Interviewer: How does a small protein grip a helical surface where tyrosines and aliphatic side chains lie among charged groups? That is the problem posed by this site on a DUF86 domain-containing protein.

The target sequence is: MGLRDIDKEYVGKLIADINSTITEILSYTSSKPFEELSSVERYAVRYLLVTLAEALMALAIHLAKRVYNRAPETPIHALTILRDAGLLTIDECDELIKLLRLRNLLVHRYWVIDDEKIYNSIKRGFKAVYSFIEGLERLLGNV

The starting minibinder is: QIKISPAELALRAYAEIVRLLRENPNDPELQKILQILEKILEELDKEGAKEASSDEDKEFMDSL

Predicted starting complex, target first:
Amino acid sequence: MGLRDIDKEYVGKLIADINSTITEILSYTSSKPFEELSSVERYAVRYLLVTLAEALMALAIHLAKRVYNRAPETPIHALTILRDAGLLTIDECDELIKLLRLRNLLVHRYWVIDDEKIYNSIKRGFKAVYSFIEGLERLLGNV
Amino acid sequence: QIKISPAELALRAYAEIVRLLRENPNDPELQKILQILEKILEELDKEGAKEASSDEDKEFMDSL
């Protein structure tokens, strides 16, 4: 409905940041098993996940406001608005909410982090993120 | 009044040093700074561990 209110340049930058961030995460996790990751690499992955989640938060909030004319109270609320509007499936929304919850732990409760569990989750991939971006790109312009 | 947590600040600094080390991997000053930041992160983890972790935290980590 409000597709003309969208900031396409901003959205394009967020999508590029999301893709490059995932590529950088995978550069650490795809080449070696968890026990061979140094502490430097483990902390780099933590920061990259924070960056990824923040880009997704910004994108979700922008879309809720500019496309669906809703004022989300939180980034998680923004994701549920996108789910209810049909841009995200229930499963995709649940996976993205998990990523936002992980970001909160990484920033505020970092002592509870289990880096091996994060590594194993990354090995299962970022399908919900890619599906979100593909759905968004279809929304914006028949590509 | 600082809104960013010490851990988030340390993680951001750590990532910047890692990026600089890609360009200058044998720079002894950058290596030294990285070691200091790693020690800071380890000490923040220890100080945070004195705060309780909850069953909800562990269940969330298991759900990933």

Designer: The structures and binding effects here all come from computation, so they are plausible estimates rather than measurements. The starting binder has no reliable predicted position on the target. Each trial modifies the best design so far, the parent.

Interviewer: Would changing binder alanine 15 to glycine disrupt binding?

Designer: No, predicted binding improves greatly, and this becomes the parent. The binder now takes a defined position, with Gly15 in its first helix grazing target Tyr47. Glycine usually destabilizes helices, but losing the methyl may make room for that ring.

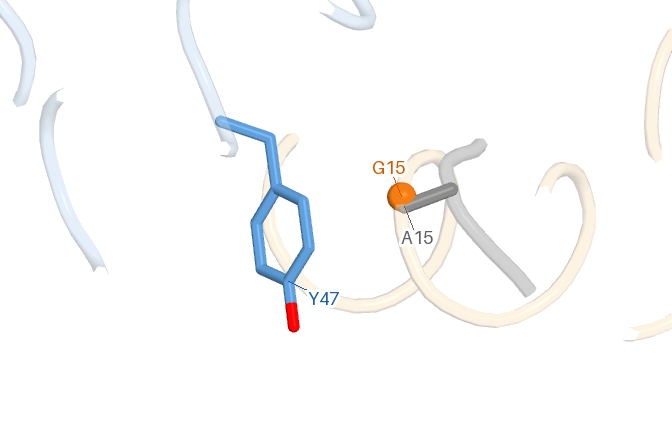
Alanine 15 to glycine beside target Tyr47, with the old side chain gray, the new orange and target residues blue. Dashes in these pictures mark polar contacts in a single prediction; the discussion ignores those that don't recur across predictions.

Interviewer: Weaker or stronger with glutamate 8 to tyrosine and glycine 48 to isoleucine?

Designer: Much weaker in the prediction, with no dependable placement. Binder Glu8 loses its salt bridge to target Arg103, and Gly48, which skims target Tyr110 and Trp111, gains bulk. Either substitution could be responsible.

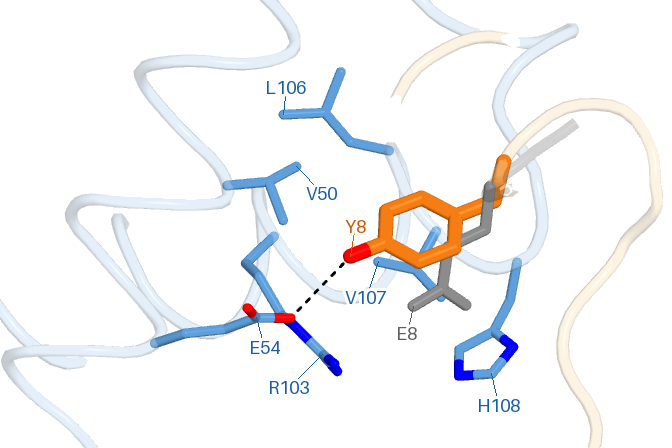
Glutamate 8 to tyrosine, with target Glu54, Arg103 and Val107.

Interviewer: Is the binder improved by leucine 11 to isoleucine and serine 53 to leucine?

Designer: It appears not; predicted binding worsens sharply and the docking becomes uncertain. The parent's Leu11 rests against target Tyr43, Arg46 and Tyr47, while its Ser53 only brushes target Trp111 and Val112. Branching nearer the backbone may spoil the fit at 11, though that substitution isn't isolated.

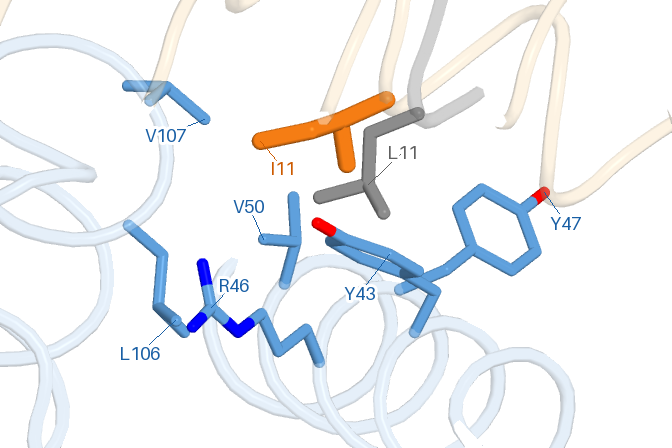
Leucine 11 to isoleucine, with target Tyr43, Arg46 and Tyr47.

Interviewer: Are glutamate 38 to aspartate and glutamate 51 to aspartate expected to increase affinity?

Designer: No, a decrease is expected. Both keep their charge but lose reach. Binder Asp38 still hydrogen-bonds to target Ser39, whereas Asp51 scarcely reaches target Trp111, which Glu51 lies against. Binder Arg19 also loses its hydrogen bond to target Tyr47.

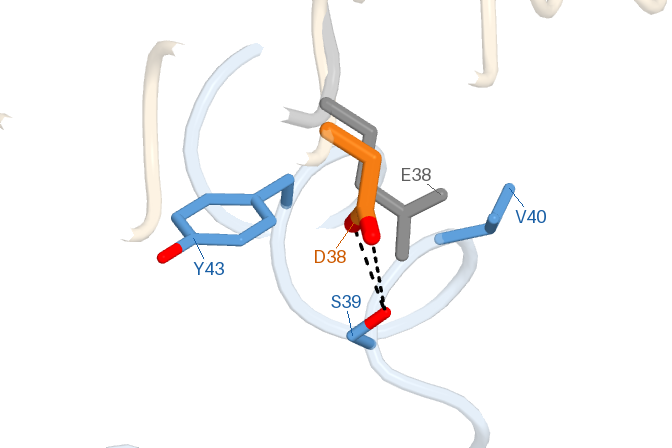
Glutamate 38 to aspartate, with target Ser39, Val40 and Tyr43.

Interviewer: Would arginine 12 to methionine, with glutamate 38 to aspartate, disrupt binding?

Designer: Yes, severe disruption is predicted, leaving no trustworthy arrangement. Binder Arg12 lies against target Tyr47 and forms a salt bridge with target Glu54. Methionine cannot make that charge pair, a plausible cause, although Asp38 may contribute.

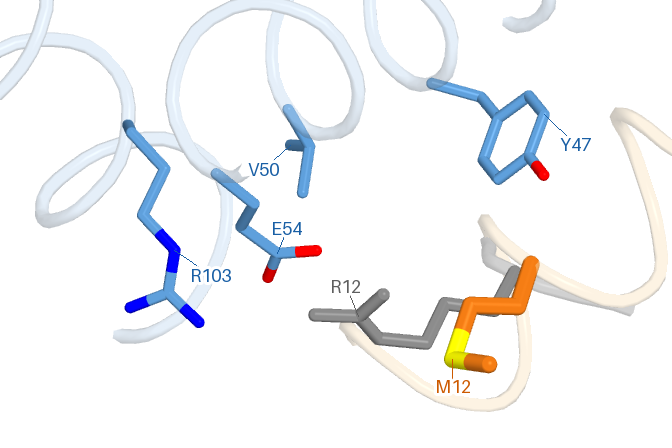
Arginine 12 to methionine, with target Tyr47, Glu54 and Arg103.

Interviewer: Weaker or stronger with glutamate 8 to methionine alone?

Designer: Weaker, as modelled. Binder Met8 keeps the contact with target Val107 and escapes repulsion from target Glu54, but forfeits the bridge to target Arg103. Binder Asp45 also loses its bridge to target Arg46. The lost attractions seem to outweigh the relief.

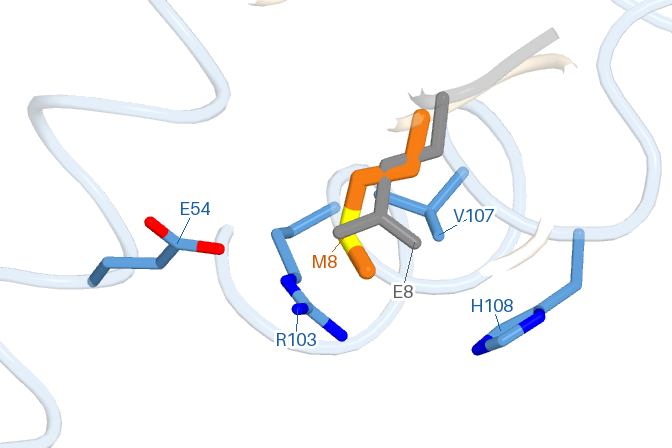
Glutamate 8 to methionine, with target Glu54, Arg103 and Val107.

Interviewer: Do glutamate 16 to aspartate and glutamate 51 to proline improve the binder?

Designer: Apparently not; computed binding worsens. The shorter binder Asp16 loses the hydrogen bond to target Tyr47, and Pro51 in the loop gives up contact with target Trp111. Either loss could matter.

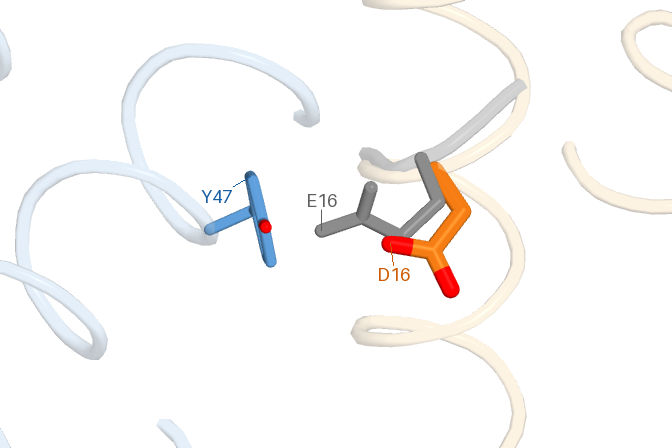
Glutamate 16 to aspartate, with target Tyr47.

Interviewer: Should leucine 11 to proline and arginine 22 to histidine raise affinity?

Designer: No, a large fall is expected, with no convincing complex. Proline probably distorts the binder's first helix where Leu11 meets the target's tyrosines. Histidine, shorter and mostly neutral, is unlikely to preserve binder Arg22's salt bridge to target Glu24.

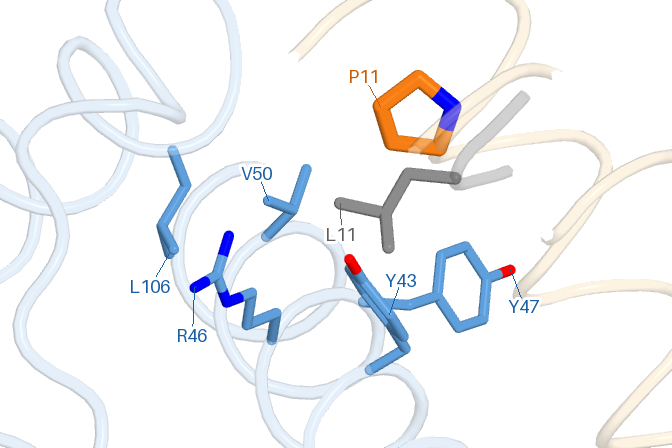
Leucine 11 to proline, with target Tyr43, Arg46 and Tyr47.

Interviewer: Would serine 54 to glutamate and methionine 61 to leucine disrupt binding?

Designer: Yes, predicted binding drops steeply and the placement becomes unreliable. Binder Ser54 only grazes target Arg109, while Met61, in the third helix, lies against target Ile113, Asp114 and Lys117. These contacts don't reveal which substitution is responsible.

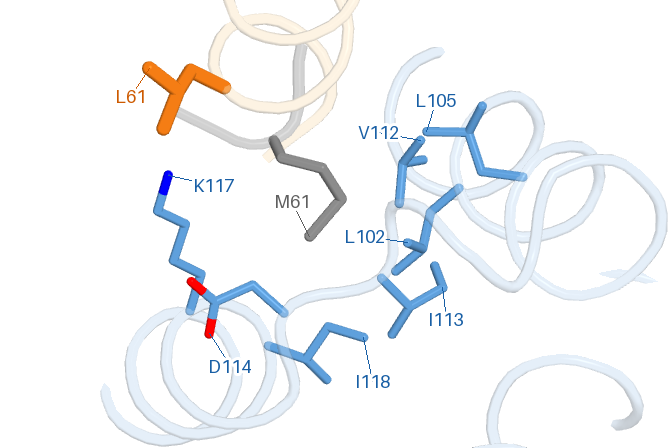
Methionine 61 to leucine, with target Ile113, Asp114 and Lys117.

Interviewer: Weaker or stronger when methionine 61 to leucine comes with aspartate 45 to glutamate?

Designer: Neither, by prediction, so the parent stays. Binder Glu45 keeps the hydrogen bond to target Tyr43 and the bridge to target Arg46, while Leu61 shifts onto target Leu105 and Val112. Leucine is tolerated here, which casts suspicion on binder Glu54 in the previous trial.

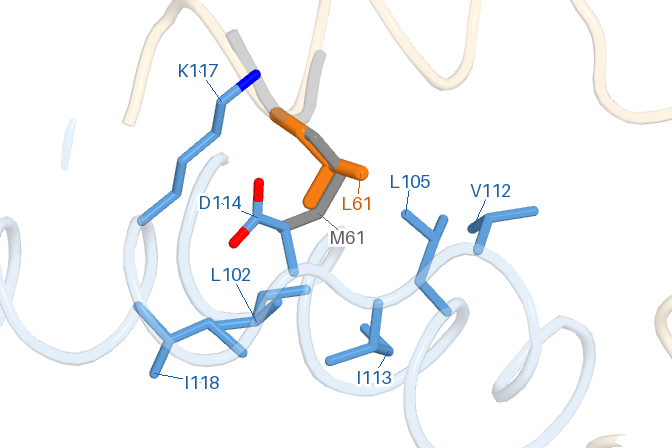
Methionine 61 to leucine, with target Leu105, Val112 and Ile113.

Interviewer: Is the binder improved by glutamate 8 to glutamine and phenylalanine 60 to valine?

Designer: It appears not; modelled binding weakens. Binder Gln8 trades the bridge to target Arg103 for a hydrogen bond to target Glu54. Binder Phe60 spans target Lys98, Arg101, Leu102 and Leu105, but the smaller valine reaches only Arg101 and Leu105. Both changes may cost something.

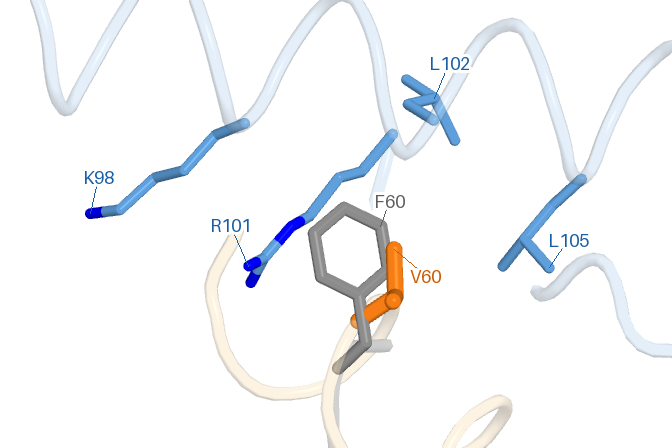
Phenylalanine 60 to valine, with target Lys98, Arg101, Leu102 and Leu105.

Interviewer: Are tyrosine 14 to phenylalanine and glutamate 51 to glutamine expected to increase affinity?

Designer: Yes, a large increase is expected, and both carry forward. Without its hydroxyl, binder residue 14 loses a hydrogen bond to target Val40's backbone, yet adds target Ala44 to its contacts with Val40 and Tyr43. That largely nonpolar patch may prefer a plain ring. Binder Gln51 stays against target Trp111 and may share the credit.

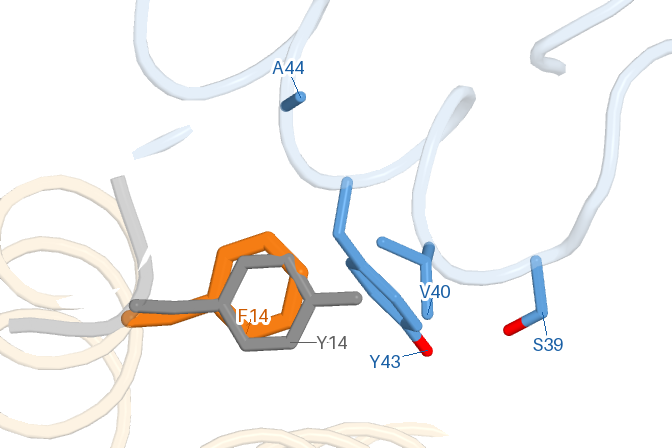
Tyrosine 14 to phenylalanine, with target Val40, Tyr43 and Ala44.

Interviewer: Would leucine 34 to glutamine disrupt binding?

Designer: No, predicted binding looks undisturbed, and the parent stays. Either side chain in the binder's second helix touches target Val40, suggesting that this position tolerates polarity.

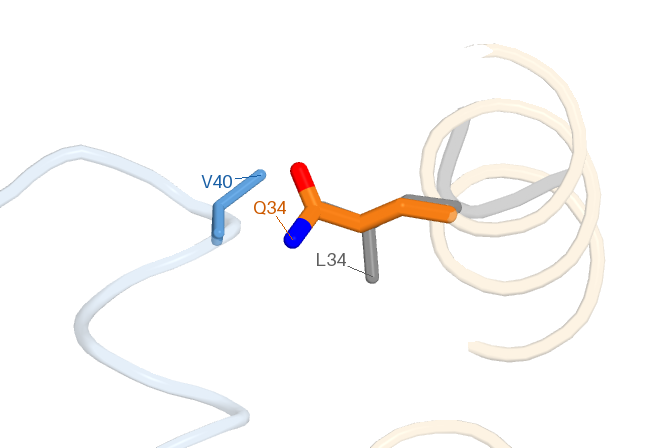
Leucine 34 to glutamine, with target Val40.

Interviewer: Weaker or stronger with serine 5 to asparagine?

Designer: Neither, as computed, so serine remains. Binder Asn5 hydrogen-bonds to the backbone of target Val107, a residue serine hardly reaches. The new bond may merely replace one with water.

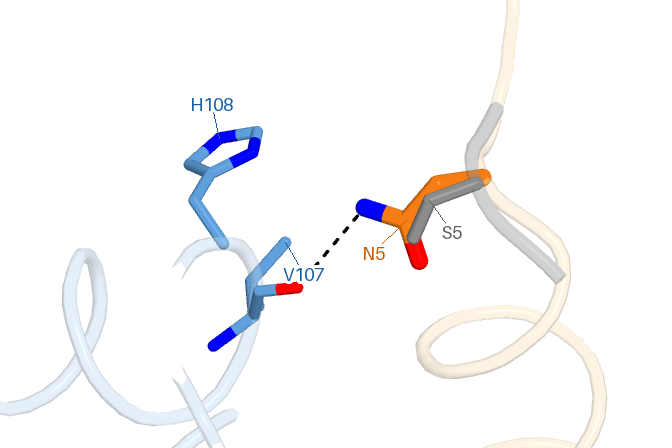
Serine 5 to asparagine, with target Val107 and His108.

Interviewer: Do isoleucine 2 to glycine and leucine 44 to phenylalanine improve the binder?

Designer: It appears so; predicted binding strengthens, and both enter the parent. Binder position 2 has no lasting target contact either way. Binder Phe44, like leucine, meets target Tyr110, and an aromatic partner may suit that ring better, though the substitutions aren't separated.

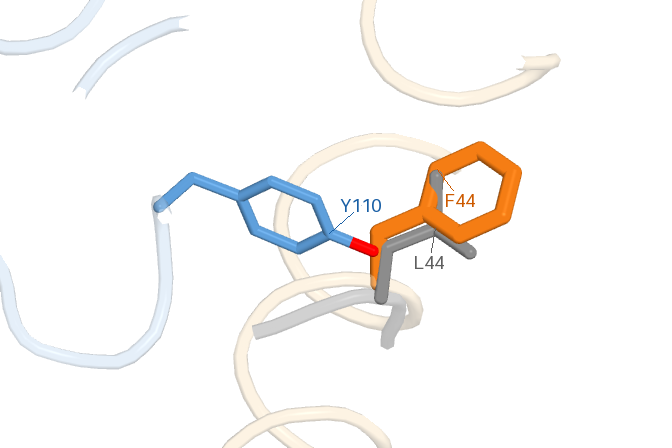
Leucine 44 to phenylalanine, with target Tyr110.

Interviewer: Should glutamate 38 to phenylalanine and serine 53 to methionine raise affinity?

Designer: No real change is expected, so neither is kept. Binder Phe38 adds contact with target Tyr43, and Met53 settles against target Val112. However, binder positions 38 and 42 lose their hydrogen bonds to target Ser39, perhaps cancelling the gain.

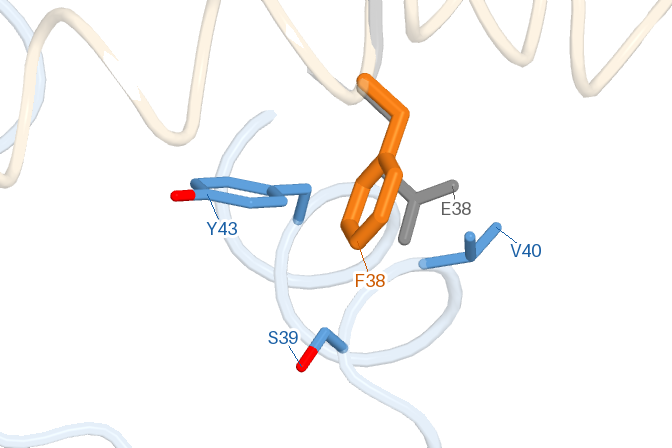
Glutamate 38 to phenylalanine, with target Ser39, Val40 and Tyr43.

Interviewer: Would phenylalanine 14 to tyrosine and alanine 49 to glycine disrupt binding?

Designer: Yes, predicted binding is far weaker. Binder Tyr14 regains the bond to target Val40's backbone but loses target Ala44. This again suggests a preference for phenylalanine, although binder Gly49, still skimming target Trp111, could also loosen the second helix.

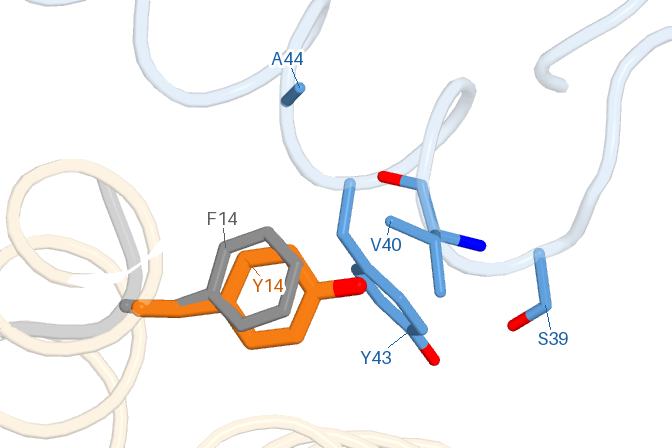
Phenylalanine 14 to tyrosine, with target Val40, Tyr43 and Ala44.

Interviewer: Which design comes out best?

Designer: The one carrying Gly2, Phe14, Gly15, Phe44 and Gln51. It is predicted to bind far better than the start, with a confidently modelled interface.

Its sequence is: QGKISPAELALRAFGEIVRLLRENPNDPELQKILQILEKILEEFDKEGAKQASSDEDKEFMDSL

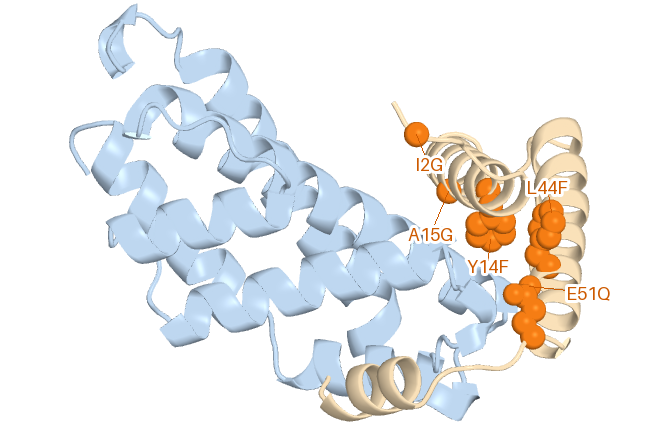
The final complex, with the target pale blue, the binder pale orange and side chains that differ from the start as orange spheres.

Interviewer: What does this target want from a binder?

Designer: The predictions favor a close-fitting first helix: tiny Gly15 and Leu11 by target Tyr47, and Phe14 over target Val40, Tyr43 and Ala44. Elsewhere they favor aromatic Phe44 against target Tyr110, broad Phe60 across target Leu102 and Leu105, and enough length at 51 to reach target Trp111.

Around that packing, they favor binder Arg12 opposite target Glu54, an acid at 45 for target Arg46, and Glu16 reaching target Tyr47. Binder Glu8 is also preferred, although its salt bridge is absent from the final model. Positions 5 and 34 look tolerant, and extra contacts alone need not help.

The predictions argue against proline in the first helix, removing paired charges, shortening side chains that only just reach, and a hydroxyl on the ring at 14. Most of these preferences come from paired substitutions, so those for Gly15 and Glu8, each examined alone, are the firmest.